# Antibody Fv variants against a DNA-binding transcriptional repressor

The target is a DNA-binding transcriptional repressor, whose residues are written without a prefix: MATGTVKWFNSTKGFGFIQPDNGGQDVFVHISAVERAGLSTLNEGQKVNYEIEQDRRTGKSSAGSLSKAG

The starting Fv and first reference has heavy (H:) and light (L:) chains, each numbered sequentially: VH: QVQLVQSGAEVKKPGSSVKVSCKASGGTSGYVANNWVRQAPGQGLEWMGGILTFLDSTNYAQKFQGRVTITADKSTSTAYMELSSLRSEDTAVYYCAREPLEGSSDKKAIDVWGQGTTVTVSS VL: QSVLTQPPSASGTPGQRVTISCSGSSSIMGRGYINWYQQLPGTAPKLLIYDDNKRPSGVPDRFSGSKSGTSASLAISGLQSEDEADYYCAAWDSRLLADVFGGGIKLTVL

Here is the predicted structure of the unmutated complex.
């Protein structure tokens, strides 16, 4: 379980990025993961908990198991 | 101001490949997609594919899957589109186009187009 | 089948108001926003309207966009001869992470 701050989320494009609290590379998040968490969107500056997930088909990493933090 | 400058016109034979470059200048950092759109003579705009340069993640239209390769070189702010196994039907103007992705309410559409590169495929 | 449908042509006279249409499936039109591009003869396309009804800097306010249901419209008031161009609607498909263009419409100013 990692924590981070939503850097931006483009609800029209259906994705965005989370800036990890501990530094490192920004983490891609797709709107499908947001919807699975019961959220309609993410907002810039929002604190979130997440897990790094890997797409079996493409091998690409993204944020999943999202929840609001704080 | 962001500007996109493409490589010059090309004349190619059927069965060959073409690689078009697209150099960005004037504020190229951030989260953007580089799109490739072509237009055959007298026809409409046809999206070919794009790259999310910050992830090196590409998506291609099914029609071009297997023939198109889109890449980006961050050190030179240049994207490339390579189309192989050229046919006469590939004669078109090829555009690169910038699509900003960052921001909650700012424009979220292709906002800058290159000047276009004419590729002519003839025997 | 085309995802976004536009009539092939439209016409108007200087000073008039012209409305250009674009229609699509509910999956595209209901979820996403419509963008409009203007392509003057012999030039690259230019963003005219984004997010259904927003104008980028430098686009005159006589250009306006709207969307209702599965239909989107671009309106041009005070029509001018330099508005003679091709106009494309486009939408973003978030499942494919890809743009989809309509077939385009040629506007003639008579």
């Amino acid at each position: 379980m990692a924590t981070g701050t939503v850097k931006w989320f483009n609800s029209t494009k259906g994705f965005g990025f989370i800036q990890p609290d501990n530094g490192g590379q920004d983490v891609f998040v797709h709107i499908s993961a947001v919807e699975r968490a019961g959220l309609s969107t993410l907002n810039e500056g929002q604190k979130v908990n997440y897990e790094i997930e890997q797409d079996r088909r493409t091998g690409k990493s993204s944020a999943g198991s999202l929840s609001k933090a704080g | 101001q962001v500007q996109l400058v493409q490589s010059g016109a090309e004349v190619k034979k059927p069965g060959s490949s073409v690689k078009v470059s697209c150099k960005a200048s004037g504020g190229t950092s951030g989260y953007v997609a580089n799109n490739w759109v072509r237009q055959a003579p007298g026809q409409g705009l046809e999206w070919m594919g794009g790259i999310l340069t910050f992830l090196d993640s590409t998506n291609y239209a099914q029609k071009f899957q297997g023939r198109v390769t889109i890449t980006a070189d961050k050190s030179t702010s240049t994207a490339y589109m390579e189309l192989s196994s050229l046919r006469s039907e590939d004669t078109a103007v090829y555009y690169c186009a910038r699509e900003p992705l960052e921001g909650s309410s700012d424009k979220k559409a292709i906002d800058v187009w290159g000047q276009g590169t004419t590729v002519t495929v003839s025997s | 089948q085309s995802v976004l449908t536009q009539p092939p042509s439209a016409s108007g006279t200087p000073g008039q108001r012209v409305t250009i249409s674009c229609s699509g499936s509910s999956s595209i039109m209901g979820r996403g926003y419509i963008n409009w591009y203007q392509q003057l003869p012999g030039t690259a396309p230019k963003l005219l309207i984004y997010d259904d009804n927003k104008r980028p800097s430098g686009v005159p306010d006589r250009f306006s966009g709207s969307k209702s249901g599965t239909s989107a419209s671009l309106a041009i008031s005070g029509l001018q001869s330099e508005d003679e161009a091709d106009y494309y609607c486009a939408a973003w498909d978030s499942r494919l992470l890809a743009d989809v263009f309509g077939g385009g419409i040629k506007l003639t100013v008579l």

All structures and binding outcomes here are computed predictions, not measurements.

## H:E102G

With H:E102G, the binder is predicted to bind the target far more readily. In CDR-H3, H:E102 lies against target W8, whereas glycine only grazes it. The pose shifts: H:L52 meets F15, L:W92 meets T12, and L:D99 forms a salt bridge with K13. H:K108 loosens from N10 and K13, and L:Y33 from T12. Removing an acidic side chain from beside an aromatic ring may let the loops settle better. This candidate becomes the reference.

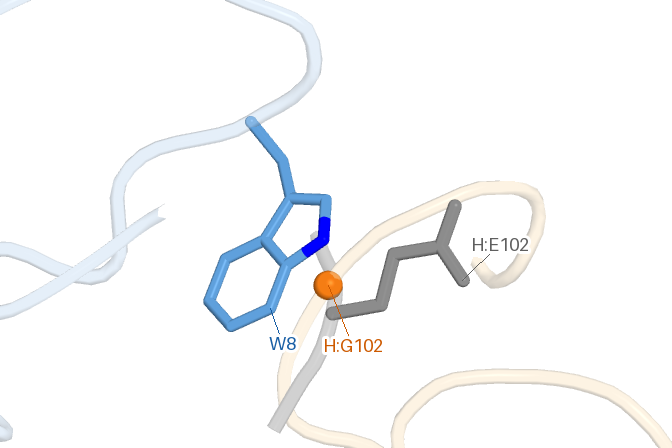
H:E102G beside target W8, with the old side chain gray, the new one orange and target residues blue. The close-ups each come from a single predicted structure, whose polar contacts are dashed; the discussion ignores those that don't recur across predictions.

## H:E99Y and L:G32S

The expected effect of H:E99Y with L:G32S on affinity is strongly detrimental. In the reference, H:E99 of CDR-H3 forms a salt bridge with K13, while L:G32 of CDR-L1 has no stable target contact. The candidate cannot be placed reliably, so its contacts are unknown. Loss of the charge pair is a plausible cause, although this comparison does not separate the substitutions.

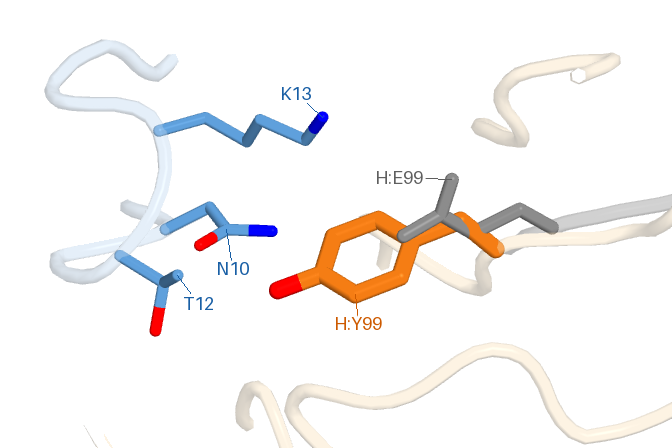
H:E99Y with target N10, T12 and K13.

## H:L55W and H:G103L

Together, H:L55W and H:G103L are predicted to be highly unfavorable for binding. H:L55 in CDR-H2 rests on F28, and tryptophan also reaches F17 and Q25. In CDR-H3, H:G103 skims W8, whereas leucine lies against N10. The binder shifts, losing the hydrogen bond from H:Y31 to D26 and the packing of H:L101 on W8 and L:W92 on T12. Added bulk at either site may displace contacts worth more than those it creates.

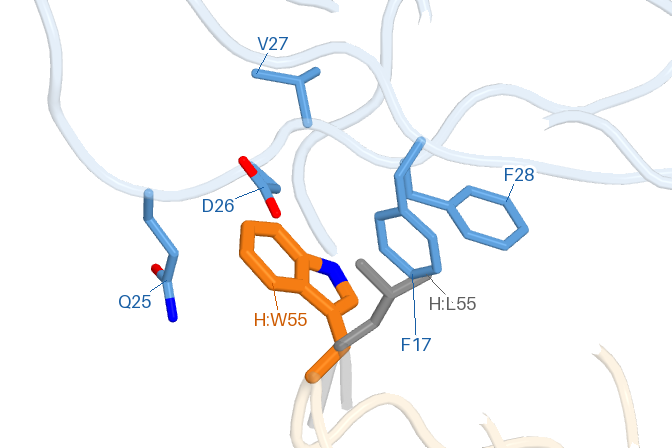
H:L55W with target F17, Q25 and F28, the old binder overlaid on the new pose.

## L:W92D

Carrying L:W92D, the binder is expected to engage the target less readily. The CDR-L3 tryptophan sits against T12 and K13. Aspartate keeps both contacts and adds a salt bridge to K13, but H:L101 loses its packing on W8. Since H:E99 and L:D99 already pair with K13, another carboxylate probably offers less than the broad ring it replaces.

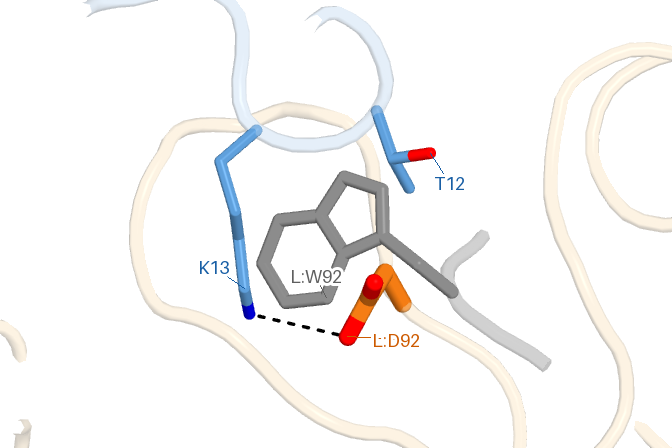
L:W92D with target T12 and K13.

## H:K108L

The modelled effect of H:K108L on affinity is detrimental. This CDR-H3 lysine only brushes F9 and N10, while leucine lies against K13 and makes a backbone hydrogen bond to it. In the shifted pose, H:Y31 hydrogen-bonds to K7 instead of D26, the H:T58 backbone bonds to K60, and L:Y33 meets T12. Both H:L52 and H:F54 come off F15, a loss of hydrophobic packing that may outweigh these gains.

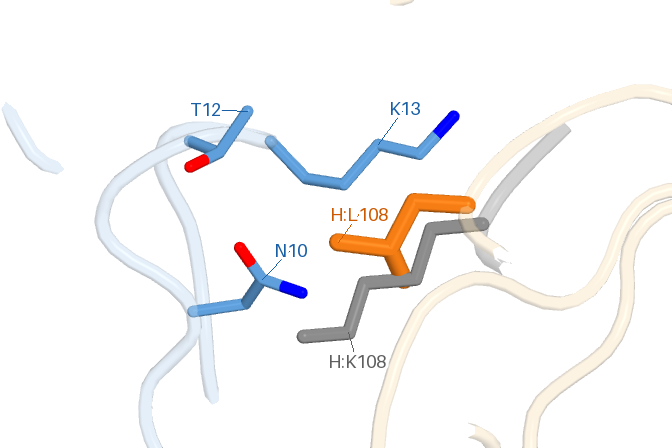
H:K108L with target N10, T12 and K13, the old binder overlaid on the new pose.

## H:K108D and L:Y33P

The combination of H:K108D and L:Y33P is computed to be unfavorable for binding. Both original residues make only glancing contact. Aspartate hydrogen-bonds to N10 and rests against K13, and the CDR-L1 proline sits on T12. The pose moves, adding hydrogen bonds to K7, K13 and K60 but drawing H:L52 and H:F54 off F15, and H:L55 off F28. Polar gains again seem not to repay lost CDR-H2 packing, though neither substitution can be singled out here.

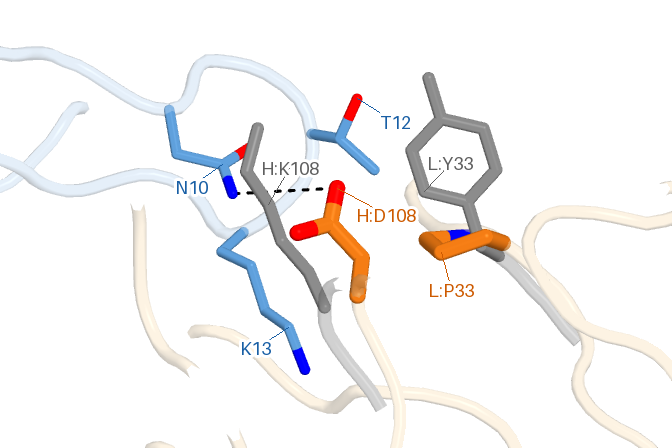
H:K108D and L:Y33P with target N10, T12 and K13, the old binder overlaid on the new pose.

## H:L101Y

With H:L101Y, the Fv is predicted to bind far less readily. H:L101 in CDR-H3 nestles among W8, K13 and F15, with a backbone hydrogen bond to N10. Tyrosine retains all but the K13 contact. The pose shifts, the contacts around T12 rearrange, and the salt bridge from L:D99 to K13 breaks. The site appears to suit a compact aliphatic side chain better than a long, flat phenol.

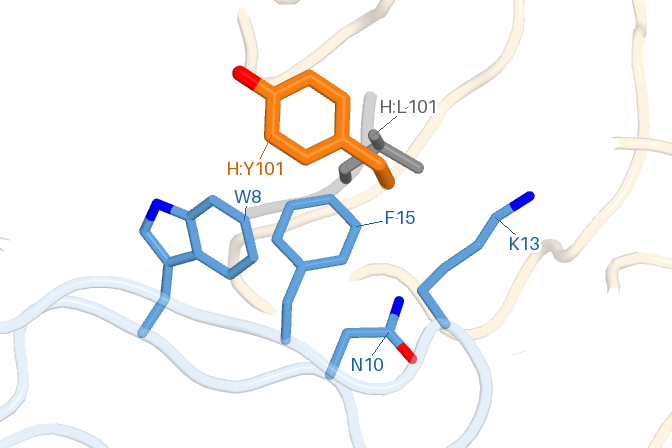
H:L101Y with target W8, N10, K13 and F15.

## H:F54L

The computed effect of H:F54L on affinity is severely detrimental. The CDR-H2 phenylalanine lies against F15 and F17, whereas leucine finds no lasting contact. As the binder shifts, it gains hydrogen bonds to K13, but H:L52 leaves F15 and H:L101 leaves W8. Hydrophobicity alone seems insufficient, and the reach and flat face of the ring probably matter.

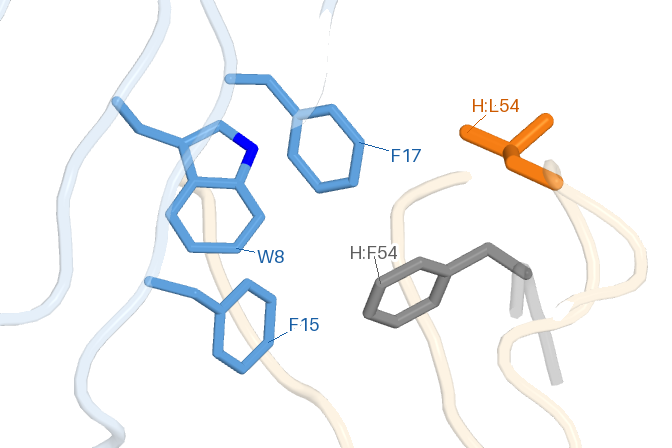
H:F54L with target W8, F15 and F17.

## H:F54Y

H:F54Y is predicted to be unfavorable for binding. Tyrosine keeps F17 but gives up F15, instead contacting and hydrogen-bonding to Q25 and D26. The pose shifts, again parting H:L52 from F15 and H:L101 from W8. The hydroxyl may pull the ring toward polar partners. The penalty is smaller than for leucine, consistent with the ring retaining part of its role.

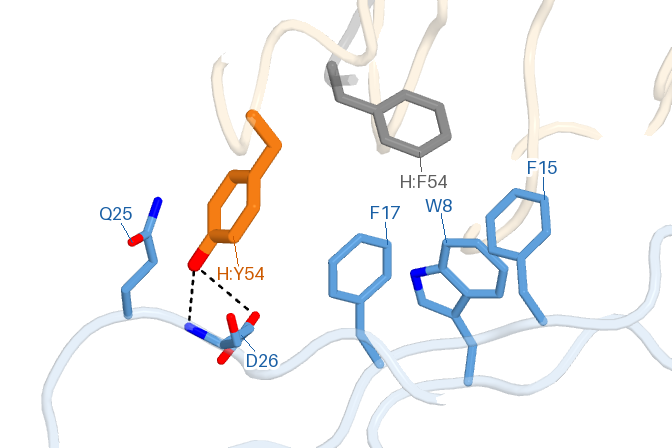
H:F54Y with target W8, F15, F17, Q25 and D26.

## L:G32S

With L:G32S alone, the binder is expected to bind more readily. Glycine has no stable target contact and serine only grazes T12, so the contacts do not explain the gain; serine may restrain CDR-L1. The result points to H:E99Y as the likely liability in the earlier pair. This candidate becomes the reference.

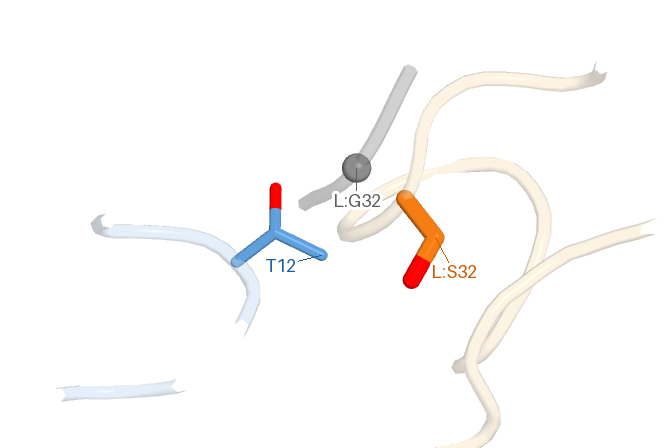
L:G32S with target T12.

## H:N34I

Essentially no effect on affinity is expected from H:N34I. Neither side chain at this CDR-H1 position holds a contact with the target. A backbone hydrogen bond from H:L55 to K60 disappears at no evident cost. The substitution is not carried forward.

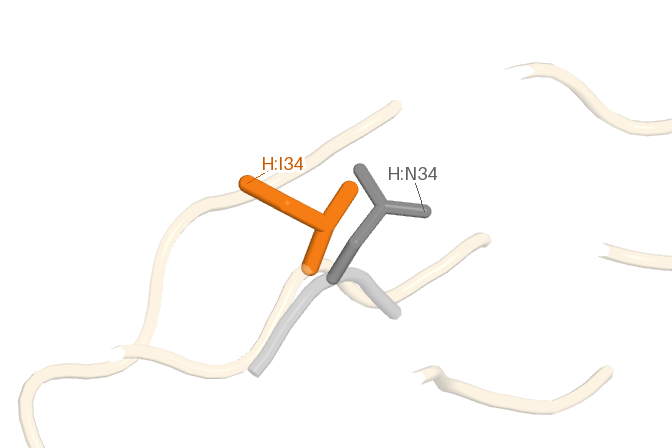
H:N34I, with no target residue near enough to draw.

## L:Y33T

L:Y33T is modelled as roughly neutral for binding. Tyrosine only brushes T12, and threonine makes no persistent contact. The ring therefore seems to contribute little in this pose. The reference is unchanged.

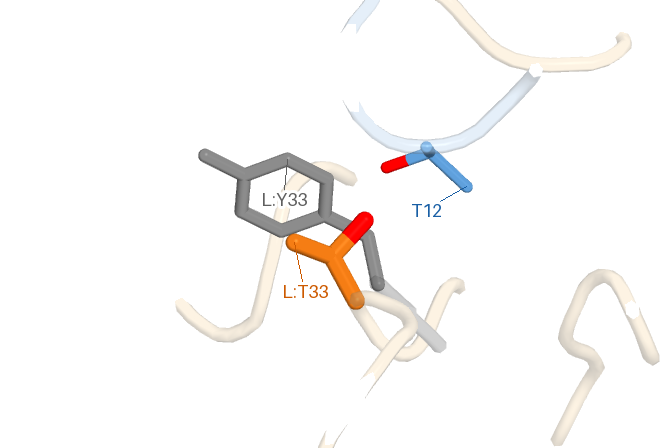
L:Y33T with target T12.

## H:L52F and L:Y33P

Given H:L52F and L:Y33P, the binder is predicted to bind more readily. In CDR-H2, phenylalanine rests on F15 as leucine does, while proline turns a marginal contact with T12 into packing. An aromatic partner may suit F15, and the compact proline ring may fit the threonine methyl group, but neither substitution is tested alone. Both enter the reference.

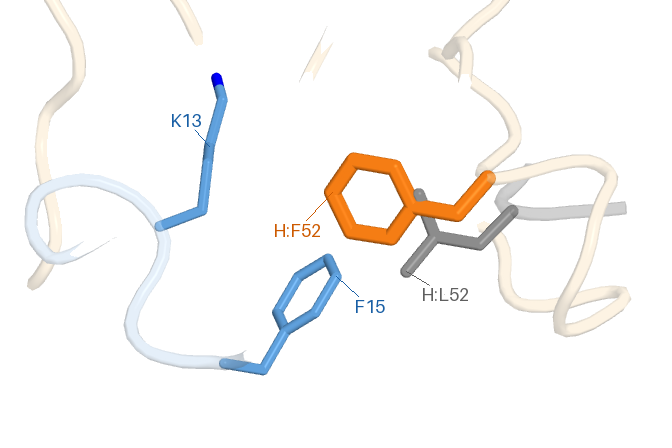
H:L52F with target K13 and F15.

## H:Y31V

The predicted effect of H:Y31V on affinity is strongly detrimental. H:Y31 in CDR-H1 lies against K7, W8 and F17 and hydrogen-bonds to D26. Valine maintains none of these contacts, and the binder adopts a different pose. Tyrosine likely acts as an anchor, combining a ring and a polar tip that a short aliphatic side chain cannot supply.

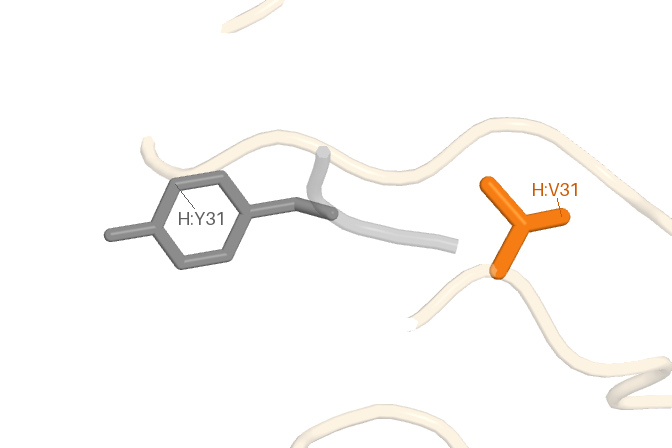
H:Y31V, the old binder overlaid on the new pose, with no target residue near enough to draw.

## H:F52Y

H:F52Y is expected to be about neutral for binding. Either ring sits against F15, and the other contacts persist. A hydroxyl thus appears tolerated here, unlike at H:F54. The reference keeps phenylalanine.

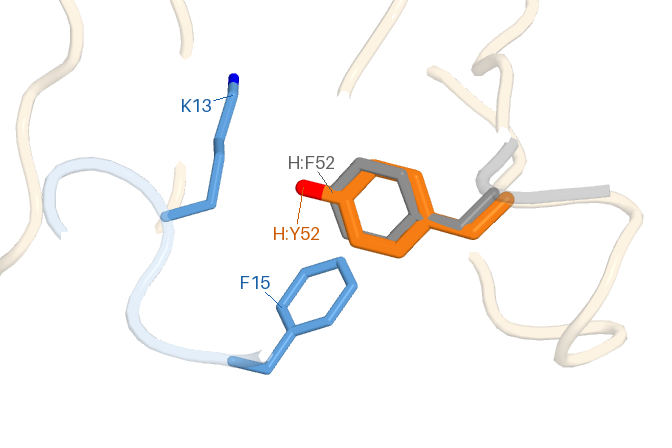
H:F52Y with target K13 and F15.

## H:K108D

With H:K108D, the binder is computed to bind less readily. Lysine skims F9 and N10, whereas aspartate hydrogen-bonds to N10 and forms a salt bridge with K13. H:F52 also meets K13, but L:D99 loses its own bridge to that residue, suggesting that the carboxylates compete. Both leucine and aspartate at this position remove a positive charge and engage K13, which may disturb its existing partners.

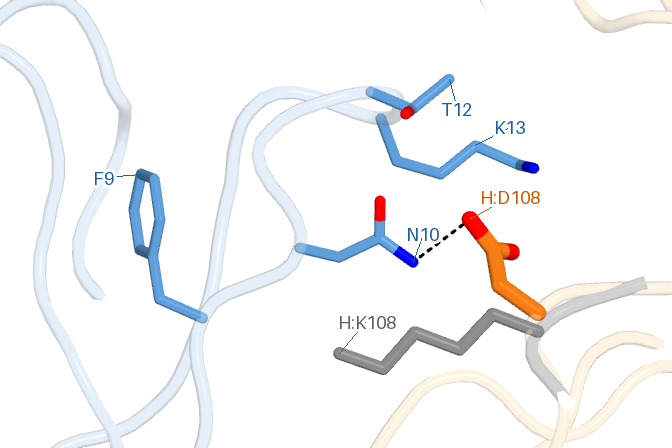
H:K108D with target F9, N10, T12 and K13.

## H:L101G and H:G102V

The expected effect of H:L101G with H:G102V on affinity is highly detrimental. Glycine forfeits the leucine's packing on W8, K13 and F15 and its backbone bond to N10, merely grazing K13. Valine only brushes W8 and K13. In the shifted pose the light chain gains polar contacts with E35, H30 and K13, while H:Y31 comes away from K7, W8 and F17. Removal of the leucine plausibly empties a central site, although the valine may also contribute.

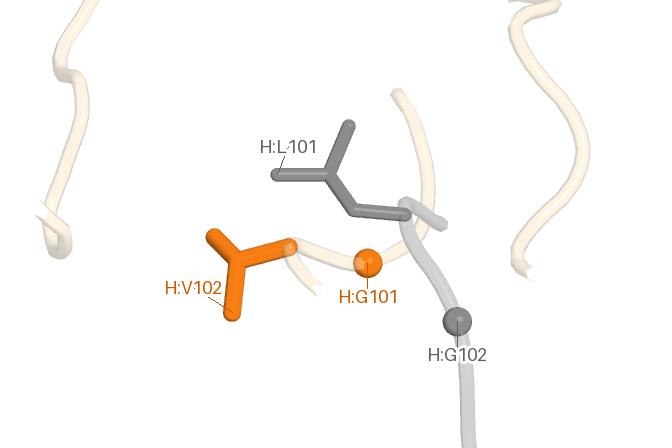
H:L101G and H:G102V, the old binder overlaid on the new pose, with no target residue near enough to draw.

## Overall best design and target preferences

The best candidate carries H:L52F, H:E102G, L:G32S and L:Y33P. Its interface is modelled with confidence, and it is predicted to bind far better than the starting Fv.

Final sequence: VH: QVQLVQSGAEVKKPGSSVKVSCKASGGTSGYVANNWVRQAPGQGLEWMGGIFTFLDSTNYAQKFQGRVTITADKSTSTAYMELSSLRSEDTAVYYCAREPLGGSSDKKAIDVWGQGTTVTVSS VL: QSVLTQPPSASGTPGQRVTISCSGSSSIMGRSPINWYQQLPGTAPKLLIYDDNKRPSGVPDRFSGSKSGTSASLAISGLQSEDEADYYCAAWDSRLLADVFGGGIKLTVL

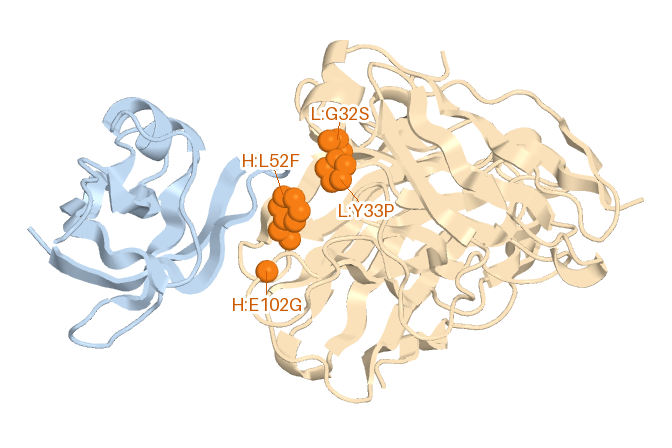
The final complex, with the target pale blue, the binder pale orange and side chains that differ from the start as orange spheres.

The predictions favor a binder that covers the aromatic strand residues W8, F15, F17 and F28 with closely fitted side chains. The main anchors are H:Y31, which also hydrogen-bonds to D26, H:F54, best as a ring without a hydroxyl, and the medium-sized aliphatic H:L101. H:L55 covers F15 and F28, and either phenylalanine or tyrosine serves at H:52.

At the neighboring target loop, the models favor the acidic H:E99 and L:D99 around K13, the broad ring of L:W92, and lysine retained at H:108. Glycine is preferred to glutamate at H:102 and serine to glycine at L:32, while proline at L:33 fits against T12.

The predictions argue against shrinking the anchors, enlarging H:L101, enlarging H:L55 and H:G103 together, or crowding K13 with further acids. Extra hydrogen bonds and salt bridges are not expected to help when they come at the expense of packing on the aromatic surface.